# Designing a helical minibinder for CcmF

The target is the C-terminal domain of a bacterial protein annotated as CcmF, a membrane protein involved in cytochrome c maturation. Its site is a largely hydrophobic helical surface, bordered by strands and loops with more polar side chains.

Target sequence: MEFYKGAKSRIVRFNESFFIALYKIISKNRSRYGGYIVHVGIVLMFVGFTGNAFDIEKEFGLKKGSSEFVGDYEFLLTDITEEERPNHYAWISHIRLLDSQGNIVEDLYPEKRVYFHENPDINKRQPHSEIDIHSTMNLDIYSIFSAIDANGTAFLKIMINPLVKWVWIGGYVLVLGTMIALWPRKEL

Starting binder, with two helices and 91 residues: SRKARQAMIKFMRGLAKIVEALIKALKKRKAEVEKKLADMGDDDDEEERELLEAELYVINTIIENLTQFLAFIQRQLKIQEAAEERARRAQ

Predicted structure:
Amino acid sequence: MEFYKGAKSRIVRFNESFFIALYKIISKNRSRYGGYIVHVGIVLMFVGFTGNAFDIEKEFGLKKGSSEFVGDYEFLLTDITEEERPNHYAWISHIRLLDSQGNIVEDLYPEKRVYFHENPDINKRQPHSEIDIHSTMNLDIYSIFSAIDANGTAFLKIMINPLVKWVWIGGYVLVLGTMIALWPRKEL
Amino acid sequence: SRKARQAMIKFMRGLAKIVEALIKALKKRKAEVEKKLADMGDDDDEEERELLEAELYVINTIIENLTQFLAFIQRQLKIQEAAEERARRAQ
């Protein structure tokens, strides 16, 4: 509770301090910063960035043919394949993303890789995760293939960012406001 | 589709360059405001000092938020570039 009140108070104080400074500039006919536009952009970016704090994250293991729900989406592991490539060895998980109505949204192929050039000793090579992403204007879904055990269980991490669009909108508005604020006064 | 992703990557690269240019321009303005404040004496207008200090606060706030937006764009760009590479290998 104390942290919640502290965080809310800091957000309120930030807005008040910035608005007061902006108001002083505007009231003296110093409109270089595109006043209201910049303020709206910053607020919208805060909404988007605090939406990252509400990301749904889940780690779980799946066997072939099993699925798990994360948010309103179902992640079905349809297959795990292995592939030797010129510069690395890869384990590829085939994850079928289904919406709440059972419709197929997208197939995701996150990988776990071991690169040959990192160490001549095969046993000392570090695994690398190649993330696969389902990205929309409204949300991003990140799939990470973390590990596979001897029983064929794939360990996955799923992250859903539901407010990513507000970062885009706020950032665009901030860029516009900044351009207006820096606009040369040669425009008479 | 793959063409839509390639267009998005190109757009994100262009937007990142615009944001970088804005940050650079703001840092230049910041230096100008800092110099004006440093050059002010006791006989200068106190209201002008307060306006310059307010401008400096606003400039710093905008730089911070543009820097966060740039980091976000670069992260999203890395994600889309990795997805494009995977799509290219699947062909």

All structures and effects here are computed by comparing predicted complexes, and none is measured. Every replacement is in the binder, and each mutant is compared with the working design, the best one up to that point.

## Mutant 1

Q: Binder Leu22, in the first helix, packs against target Val175, Thr178 and Met179. What does Leu22→Arg do?

A: It is predicted to be severely damaging, and the model cannot place the binder reliably. A charged group is probably hard to accommodate on this mostly nonpolar patch.

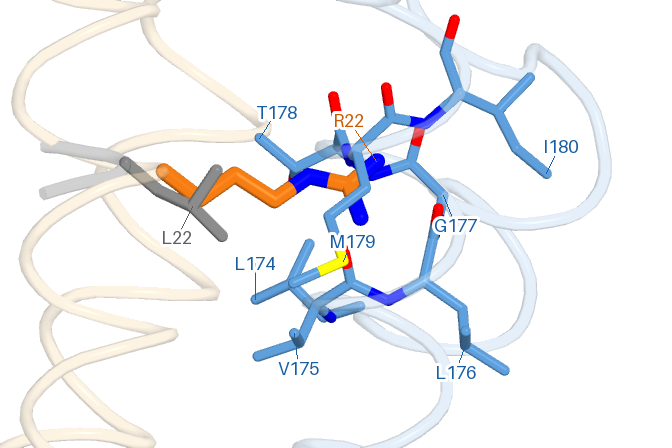
Leu22→Arg overlaid on the earlier pose near target Val175, Thr178 and Met179, with the old side chain gray, the new one orange and target residues blue. These views use one predicted model apiece and draw its polar contacts as dashes; only those that persist from model to model count as bonds in the text.

## Mutant 2

Q: Binder Leu52, in the second helix, only grazes target Arg30. How does Leu52→Lys fare?

A: It is predicted to be tolerated, without a gain, so the working design stands. Lysine makes no lasting contact, and binder Glu48 and Glu55 lose their salt bridges to target Arg30, which suggests these pairs contribute little.

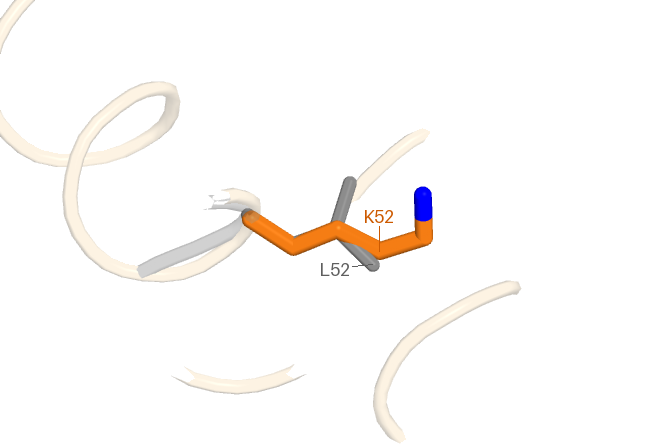
Leu52→Lys, with the old binder overlaid on the new pose and no target residue close enough to draw.

## Mutant 3

Q: Binder Leu66, in the second helix, rests on target Leu174. What follows from Leu66→Arg?

A: The mutant comes out far behind in the prediction, with no dependable binding pose. The likely cost is burying a long, charged side chain against a hydrophobic helix.

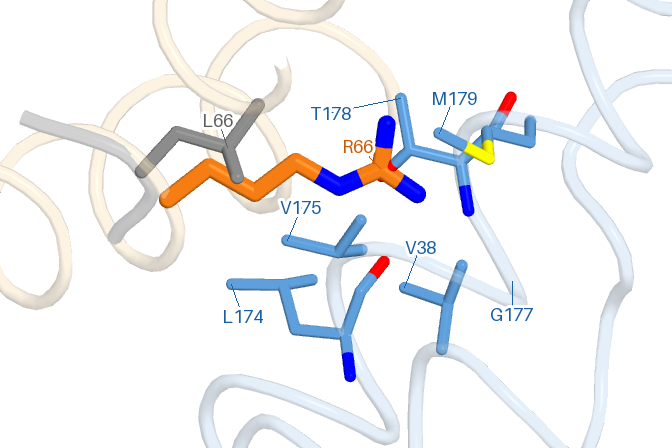
Leu66→Arg overlaid on the earlier pose near target Val38, Leu174, Val175 and Thr178.

## Mutant 4

Q: Binder Phe69, in the second helix, touches target Met45, Trp168, Gly171 and Val175. What is the effect of Phe69→Met?

A: The prediction is heavy damage. Methionine keeps three of those partners but loses Val175, and binder contacts with target Ser17 and Arg30 also go. Because glycine has no side chain, Gly171 leaves a hollow that a flat ring probably fills better than a flexible chain.

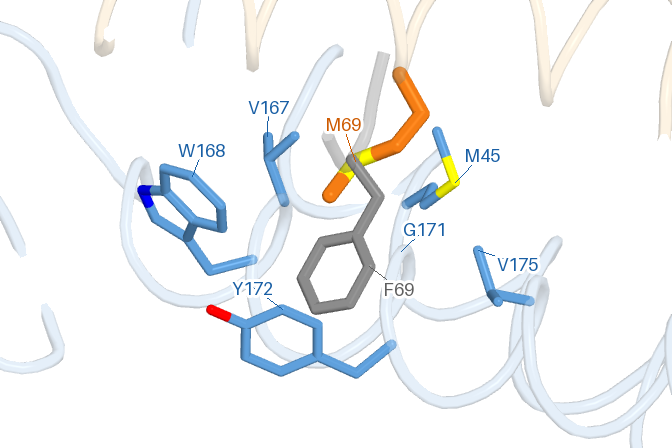
Phe69→Met among target Met45, Trp168, Gly171 and Val175.

## Mutant 5

Q: Binder Leu22 still lies against target Val175, Thr178 and Met179. What about Leu22→Ser?

A: Serine is predicted to be very damaging, leaving the binder's position uncertain. With both a small polar residue and a large charged one faring badly, this spot appears to need hydrophobic bulk.

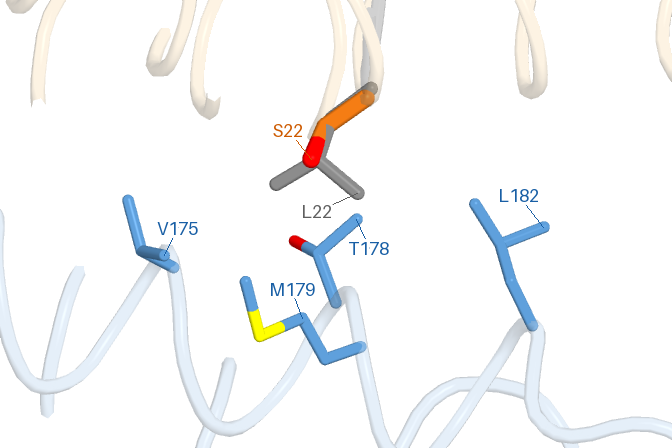
Leu22→Ser overlaid on the earlier pose near target Val175, Thr178, Met179 and Leu182.

## Mutant 6

Q: Binder Leu66 has target Leu174 as its packing partner. What happens with Leu66→His?

A: This replacement is predicted to be advantageous and enters the working design. Histidine packs against target Leu174, Val175 and Thr178 and hydrogen-bonds to Thr178. The pose shifts, bringing binder Arg86 onto target Tyr109 while salt bridges to target Lys28 and Arg30 disappear. A compact polar ring may suit the threonine, but the gain could also come from the repositioning.

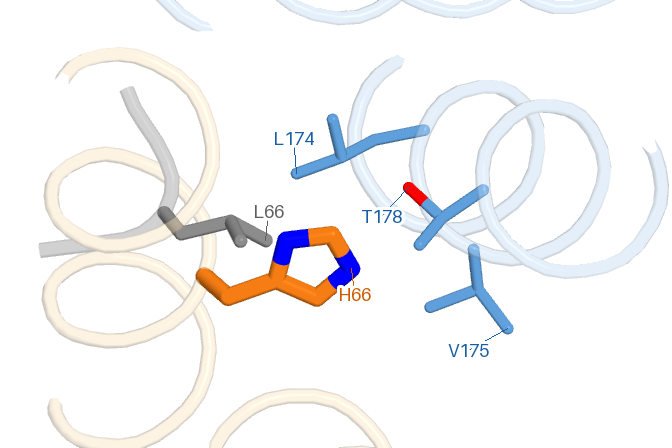
Leu66→His beside target Leu174, Val175 and Thr178.

## Mutant 7

Q: Binder Lys24, in the first helix, has no regular partner on the target. What does Lys24→Asp do?

A: The charge reversal is predicted to be tolerated, finishing about level, and is not kept. Although the pose moves, aspartate finds no partner either, which probably explains the indifference.

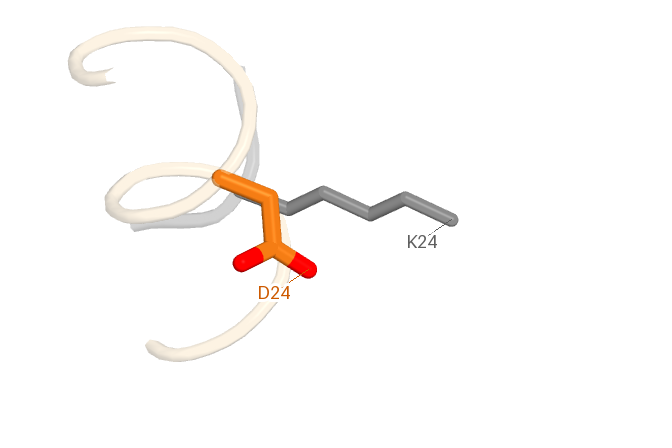
Lys24→Asp, with no target residue close enough to draw.

## Mutant 8

Q: Binder Gln76, in the second helix, now hydrogen-bonds to target Ser135 and Asp140 and packs against Trp168. How does Gln76→Glu fare?

A: The prediction is essentially unchanged, so glutamine stays. Glutamate retains the Ser135 and Trp168 contacts but trades the Asp140 hydrogen bond for a close approach of like charges. That would normally be unfavorable, yet it has no evident cost here.

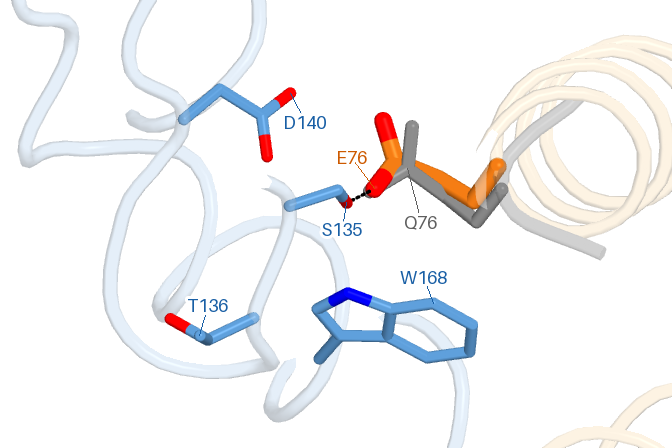
Gln76→Glu near target Ser135, Asp140 and Trp168.

## Mutant 9

Q: With binder Gln76 touching the same target residues, Ser135, Asp140 and Trp168, what follows from Gln76→Asn?

A: Asparagine comes out ahead in the prediction and joins the working design. It keeps the Ser135 hydrogen bond and the Trp168 packing while giving up Asp140. The shorter amide may fit more comfortably, though the contacts alone do not explain the gain.

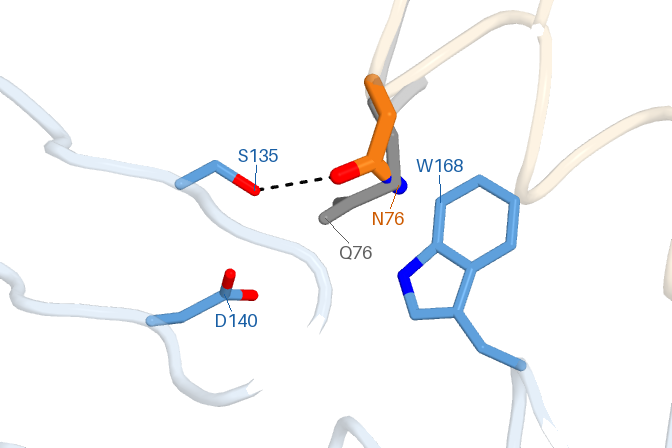
Gln76→Asn near target Ser135, Asp140 and Trp168.

## Mutant 10

Q: Binder Ile73, in the second helix, leans on target Trp168. What is the effect of Ile73→Val?

A: Valine is predicted to be tolerated but no better, and isoleucine remains. The smaller side chain still reaches Trp168, so the extra carbon seems dispensable.

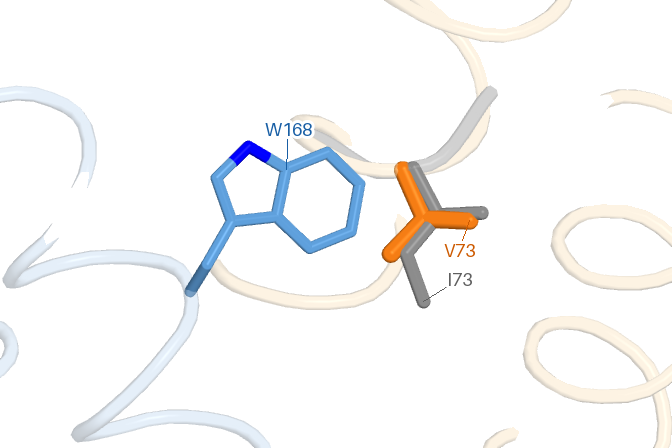
Ile73→Val beside target Trp168.

## Mutant 11

Q: Binder His66 packs against target Leu174, Val175 and Thr178 and hydrogen-bonds to Thr178. What happens with His66→Trp?

A: The mutant falls far behind in the prediction, and no trustworthy pose emerges. The double ring may be too large for the space against this helix.

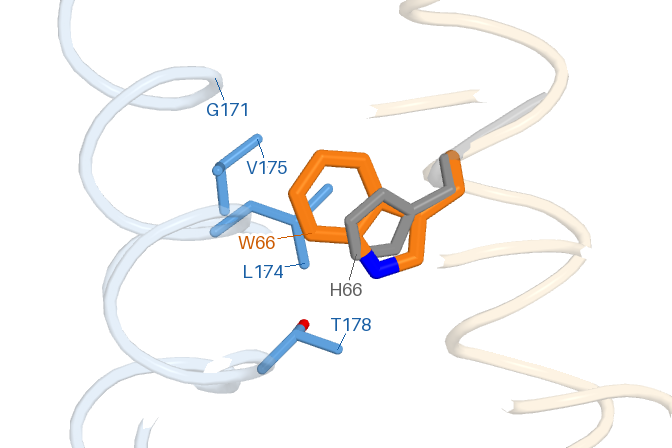
His66→Trp overlaid on the earlier pose near target Gly171, Leu174, Val175 and Thr178.

## Mutant 12

Q: In the binder's first helix, Arg5 forms a salt bridge with target Glu106, and Leu15 packs against target Tyr172. In the second, Gln80 hydrogen-bonds to the backbone of target Ser135. What do Arg5→Lys, Leu15→Met and Gln80→Asn do together?

A: The combination is predicted to be advantageous, and all three are carried forward. Lys5 and Asn80 preserve the polar links, while Met15 only brushes target Tyr172 and Val175. Binder Met8 gains target Thr136, binder Phe11 and Phe69 lose target Tyr172, and binder Phe72 loses target Val164. The binder may sit better against the target's loop, but no single replacement can be credited.

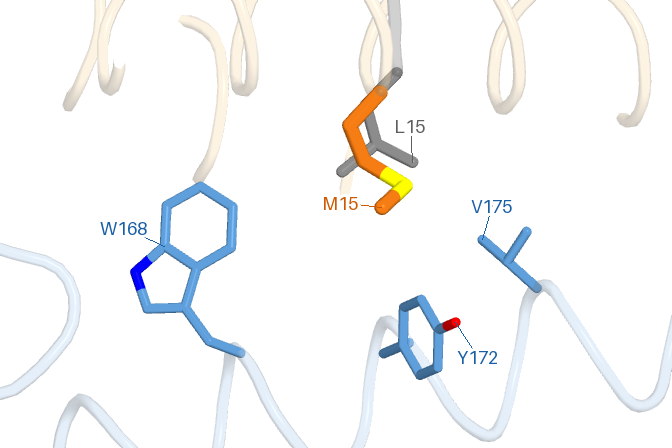
Leu15→Met near target Trp168, Tyr172 and Val175.

## Mutant 13

Q: Binder Met8 touches target Thr136 and Met137 in a loop, and binder Phe11 also touches Met137. Binder Phe69 sits among target Met45, Trp168, Gly171 and Val175. How do Met8→His, Phe11→Ile and Phe69→Val fare together?

A: They are predicted to be severely damaging, with no reliable placement of the binder. Losing the ring at 69 is a plausible cause, given the methionine result, but the other two replacements may contribute.

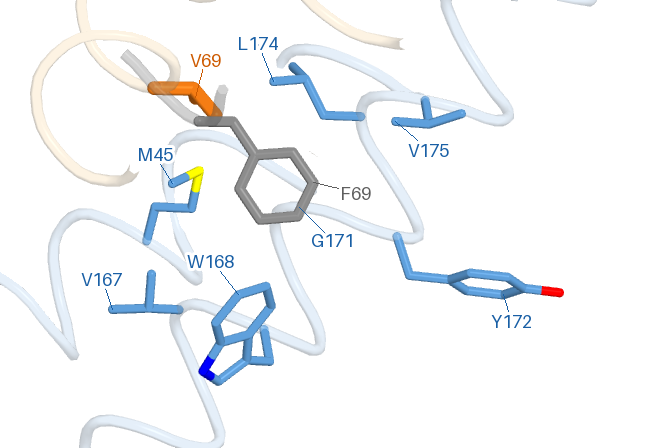
Phe69→Val near target Met45, Trp168, Gly171 and Val175.

## Mutant 14

Q: Binder Phe72, in the second helix, packs against target Phe49, Val167 and Trp168. What follows from Phe72→Ile?

A: Isoleucine comes out behind in the prediction, although it touches the same residues. Elsewhere contacts rearrange: binder Phe11 moves from target Met137 to Tyr172, for example, and binder Asn76 loses its hydrogen bond to target Ser135. A ring probably fits the two aromatic neighbors better and helps hold the helix in place.

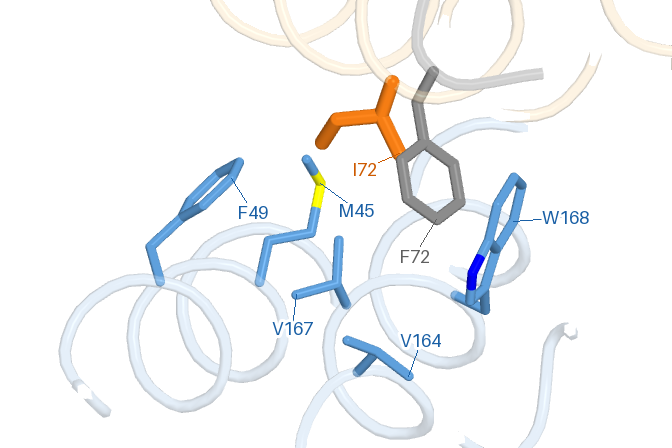
Phe72→Ile among target Phe49, Val167 and Trp168.

## Mutant 15

Q: Binder His66 contacts target Leu174, Val175 and Thr178, the last through a hydrogen bond as well. What does the reversion His66→Leu do?

A: It is predicted to be tolerated, with no clear difference, and histidine stays. Leucine touches only Leu174. The hydrogen bond therefore looks nonessential in this design, perhaps because the later replacements support the pose.

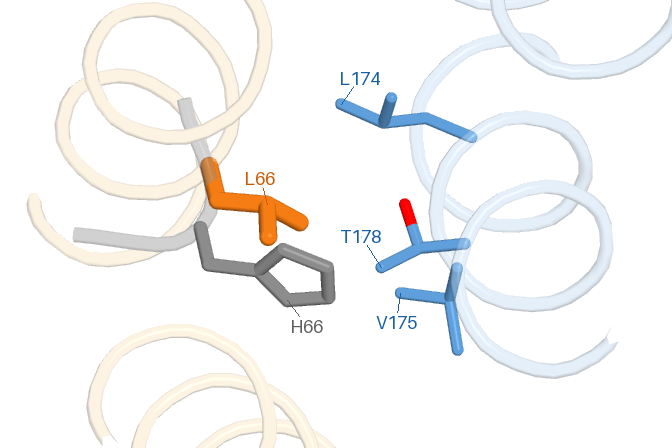
His66→Leu beside target Leu174, Val175 and Thr178.

## Mutant 16

Q: Binder His66 has the same target partners, Leu174, Val175 and Thr178. What is the effect of His66→Trp in the present working design?

A: Tryptophan is again predicted to be very damaging. This time it has a defined pose and reproduces histidine's contacts, hydrogen bond included, but binder Phe69 loses target Val175. The extra bulk may disturb that neighboring packing, so matching contacts need not mean an equally good fit.

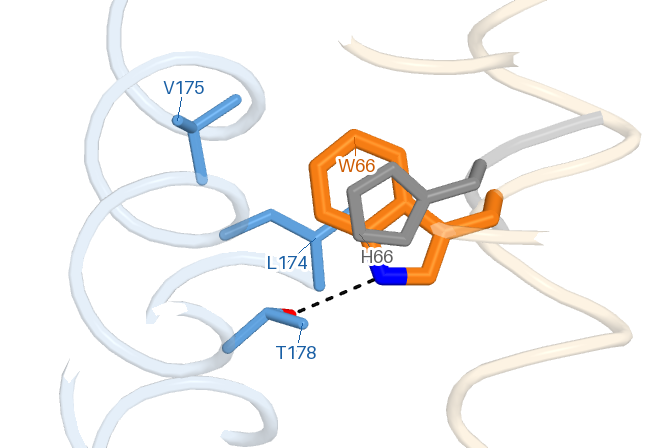
His66→Trp beside target Leu174, Val175 and Thr178.

## Mutant 17

Q: Binder Val19 grazes target Val175, and binder Ala83 grazes target Glu106. Binder Phe69 packs against target Met45, Trp168, Gly171 and Val175. What happens with Val19→Ala, Phe69→Tyr and Ala83→Ile together?

A: This set lands far behind in the prediction. Neither Ala19 nor Tyr69 holds on to Val175, although Ile83 packs against Glu106 and binder Arg86 gains a hydrogen bond to the backbone of target Asp107. Tyrosine's hydroxyl may be unwelcome in the nonpolar hollow, but its effect cannot be separated from the others.

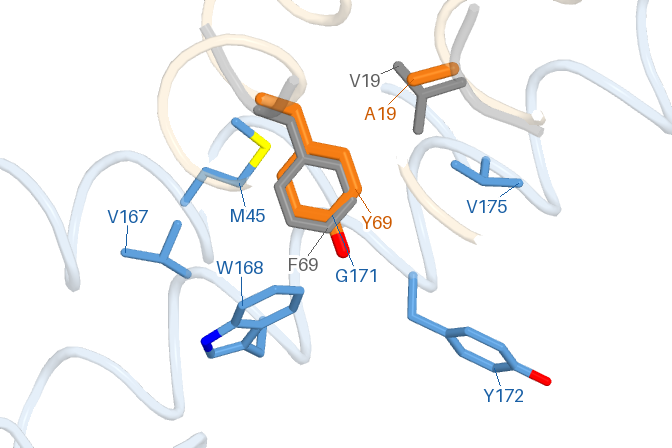
Phe69→Tyr and Val19→Ala, with target Met45, Trp168, Gly171 and Val175.

## Mutant 18

Q: Binder Ala83, late in the second helix, makes only slight contact with target Glu106. How does Ala83→Asn fare?

A: It is predicted to be tolerated but brings no advantage, and is not kept. Asparagine packs against Glu106 and hydrogen-bonds to it and to the backbone of target Ile133, while binder Arg86 bonds to the backbone of target Asp107. These edge bonds may merely replace bonds to water.

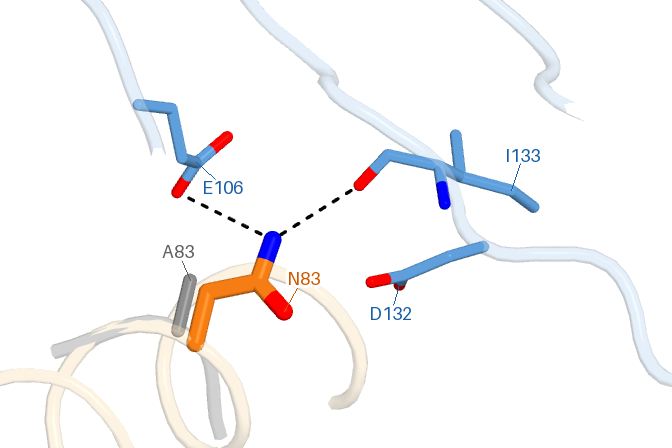
Ala83→Asn near target Glu106, Asp132 and Ile133.

## The final design

The best design is mutant 12, which carries Arg5→Lys, Leu15→Met, Leu66→His, Gln76→Asn and Gln80→Asn. It comes out far ahead of the start in the prediction, and its interface is modelled with confidence.

Final sequence: SRKAKQAMIKFMRGMAKIVEALIKALKKRKAEVEKKLADMGDDDDEEERELLEAELYVINTIIENHTQFLAFIQRNLKINEAAEERARRAQ

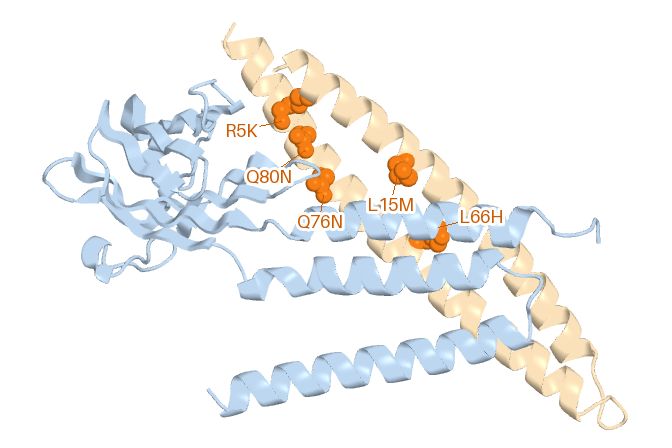
The final complex, with the target pale blue, the binder pale orange and side chains that differ from the start as orange spheres.

## What this target wants

The predictions favor a hydrophobic core along the target helix running from Val167 to Leu182. Binder Leu22 covers target Val175, Thr178 and Met179, and arginine or serine there is very damaging. Binder Phe69 fills the hollow at target Gly171, and every mutant that changes it falls far behind. Binder Phe72 does better than isoleucine beside target Phe49 and Trp168, while either isoleucine or valine serves at binder position 73.

At binder position 66, they favor a medium-sized side chain, histidine or leucine, and argue against arginine and tryptophan.

At the polar border, they favor asparagine at binder position 76, bonded to target Ser135. Binder Lys5 and Asn80 link to target Glu106 and the Ser135 backbone, though they and Met15 are supported only as a group. Charge changes at binder positions 24 and 52 and extra hydrogen bonds at 83 bring no predicted gain. The main things to avoid are charge, cavities and excess bulk in the hydrophobic core.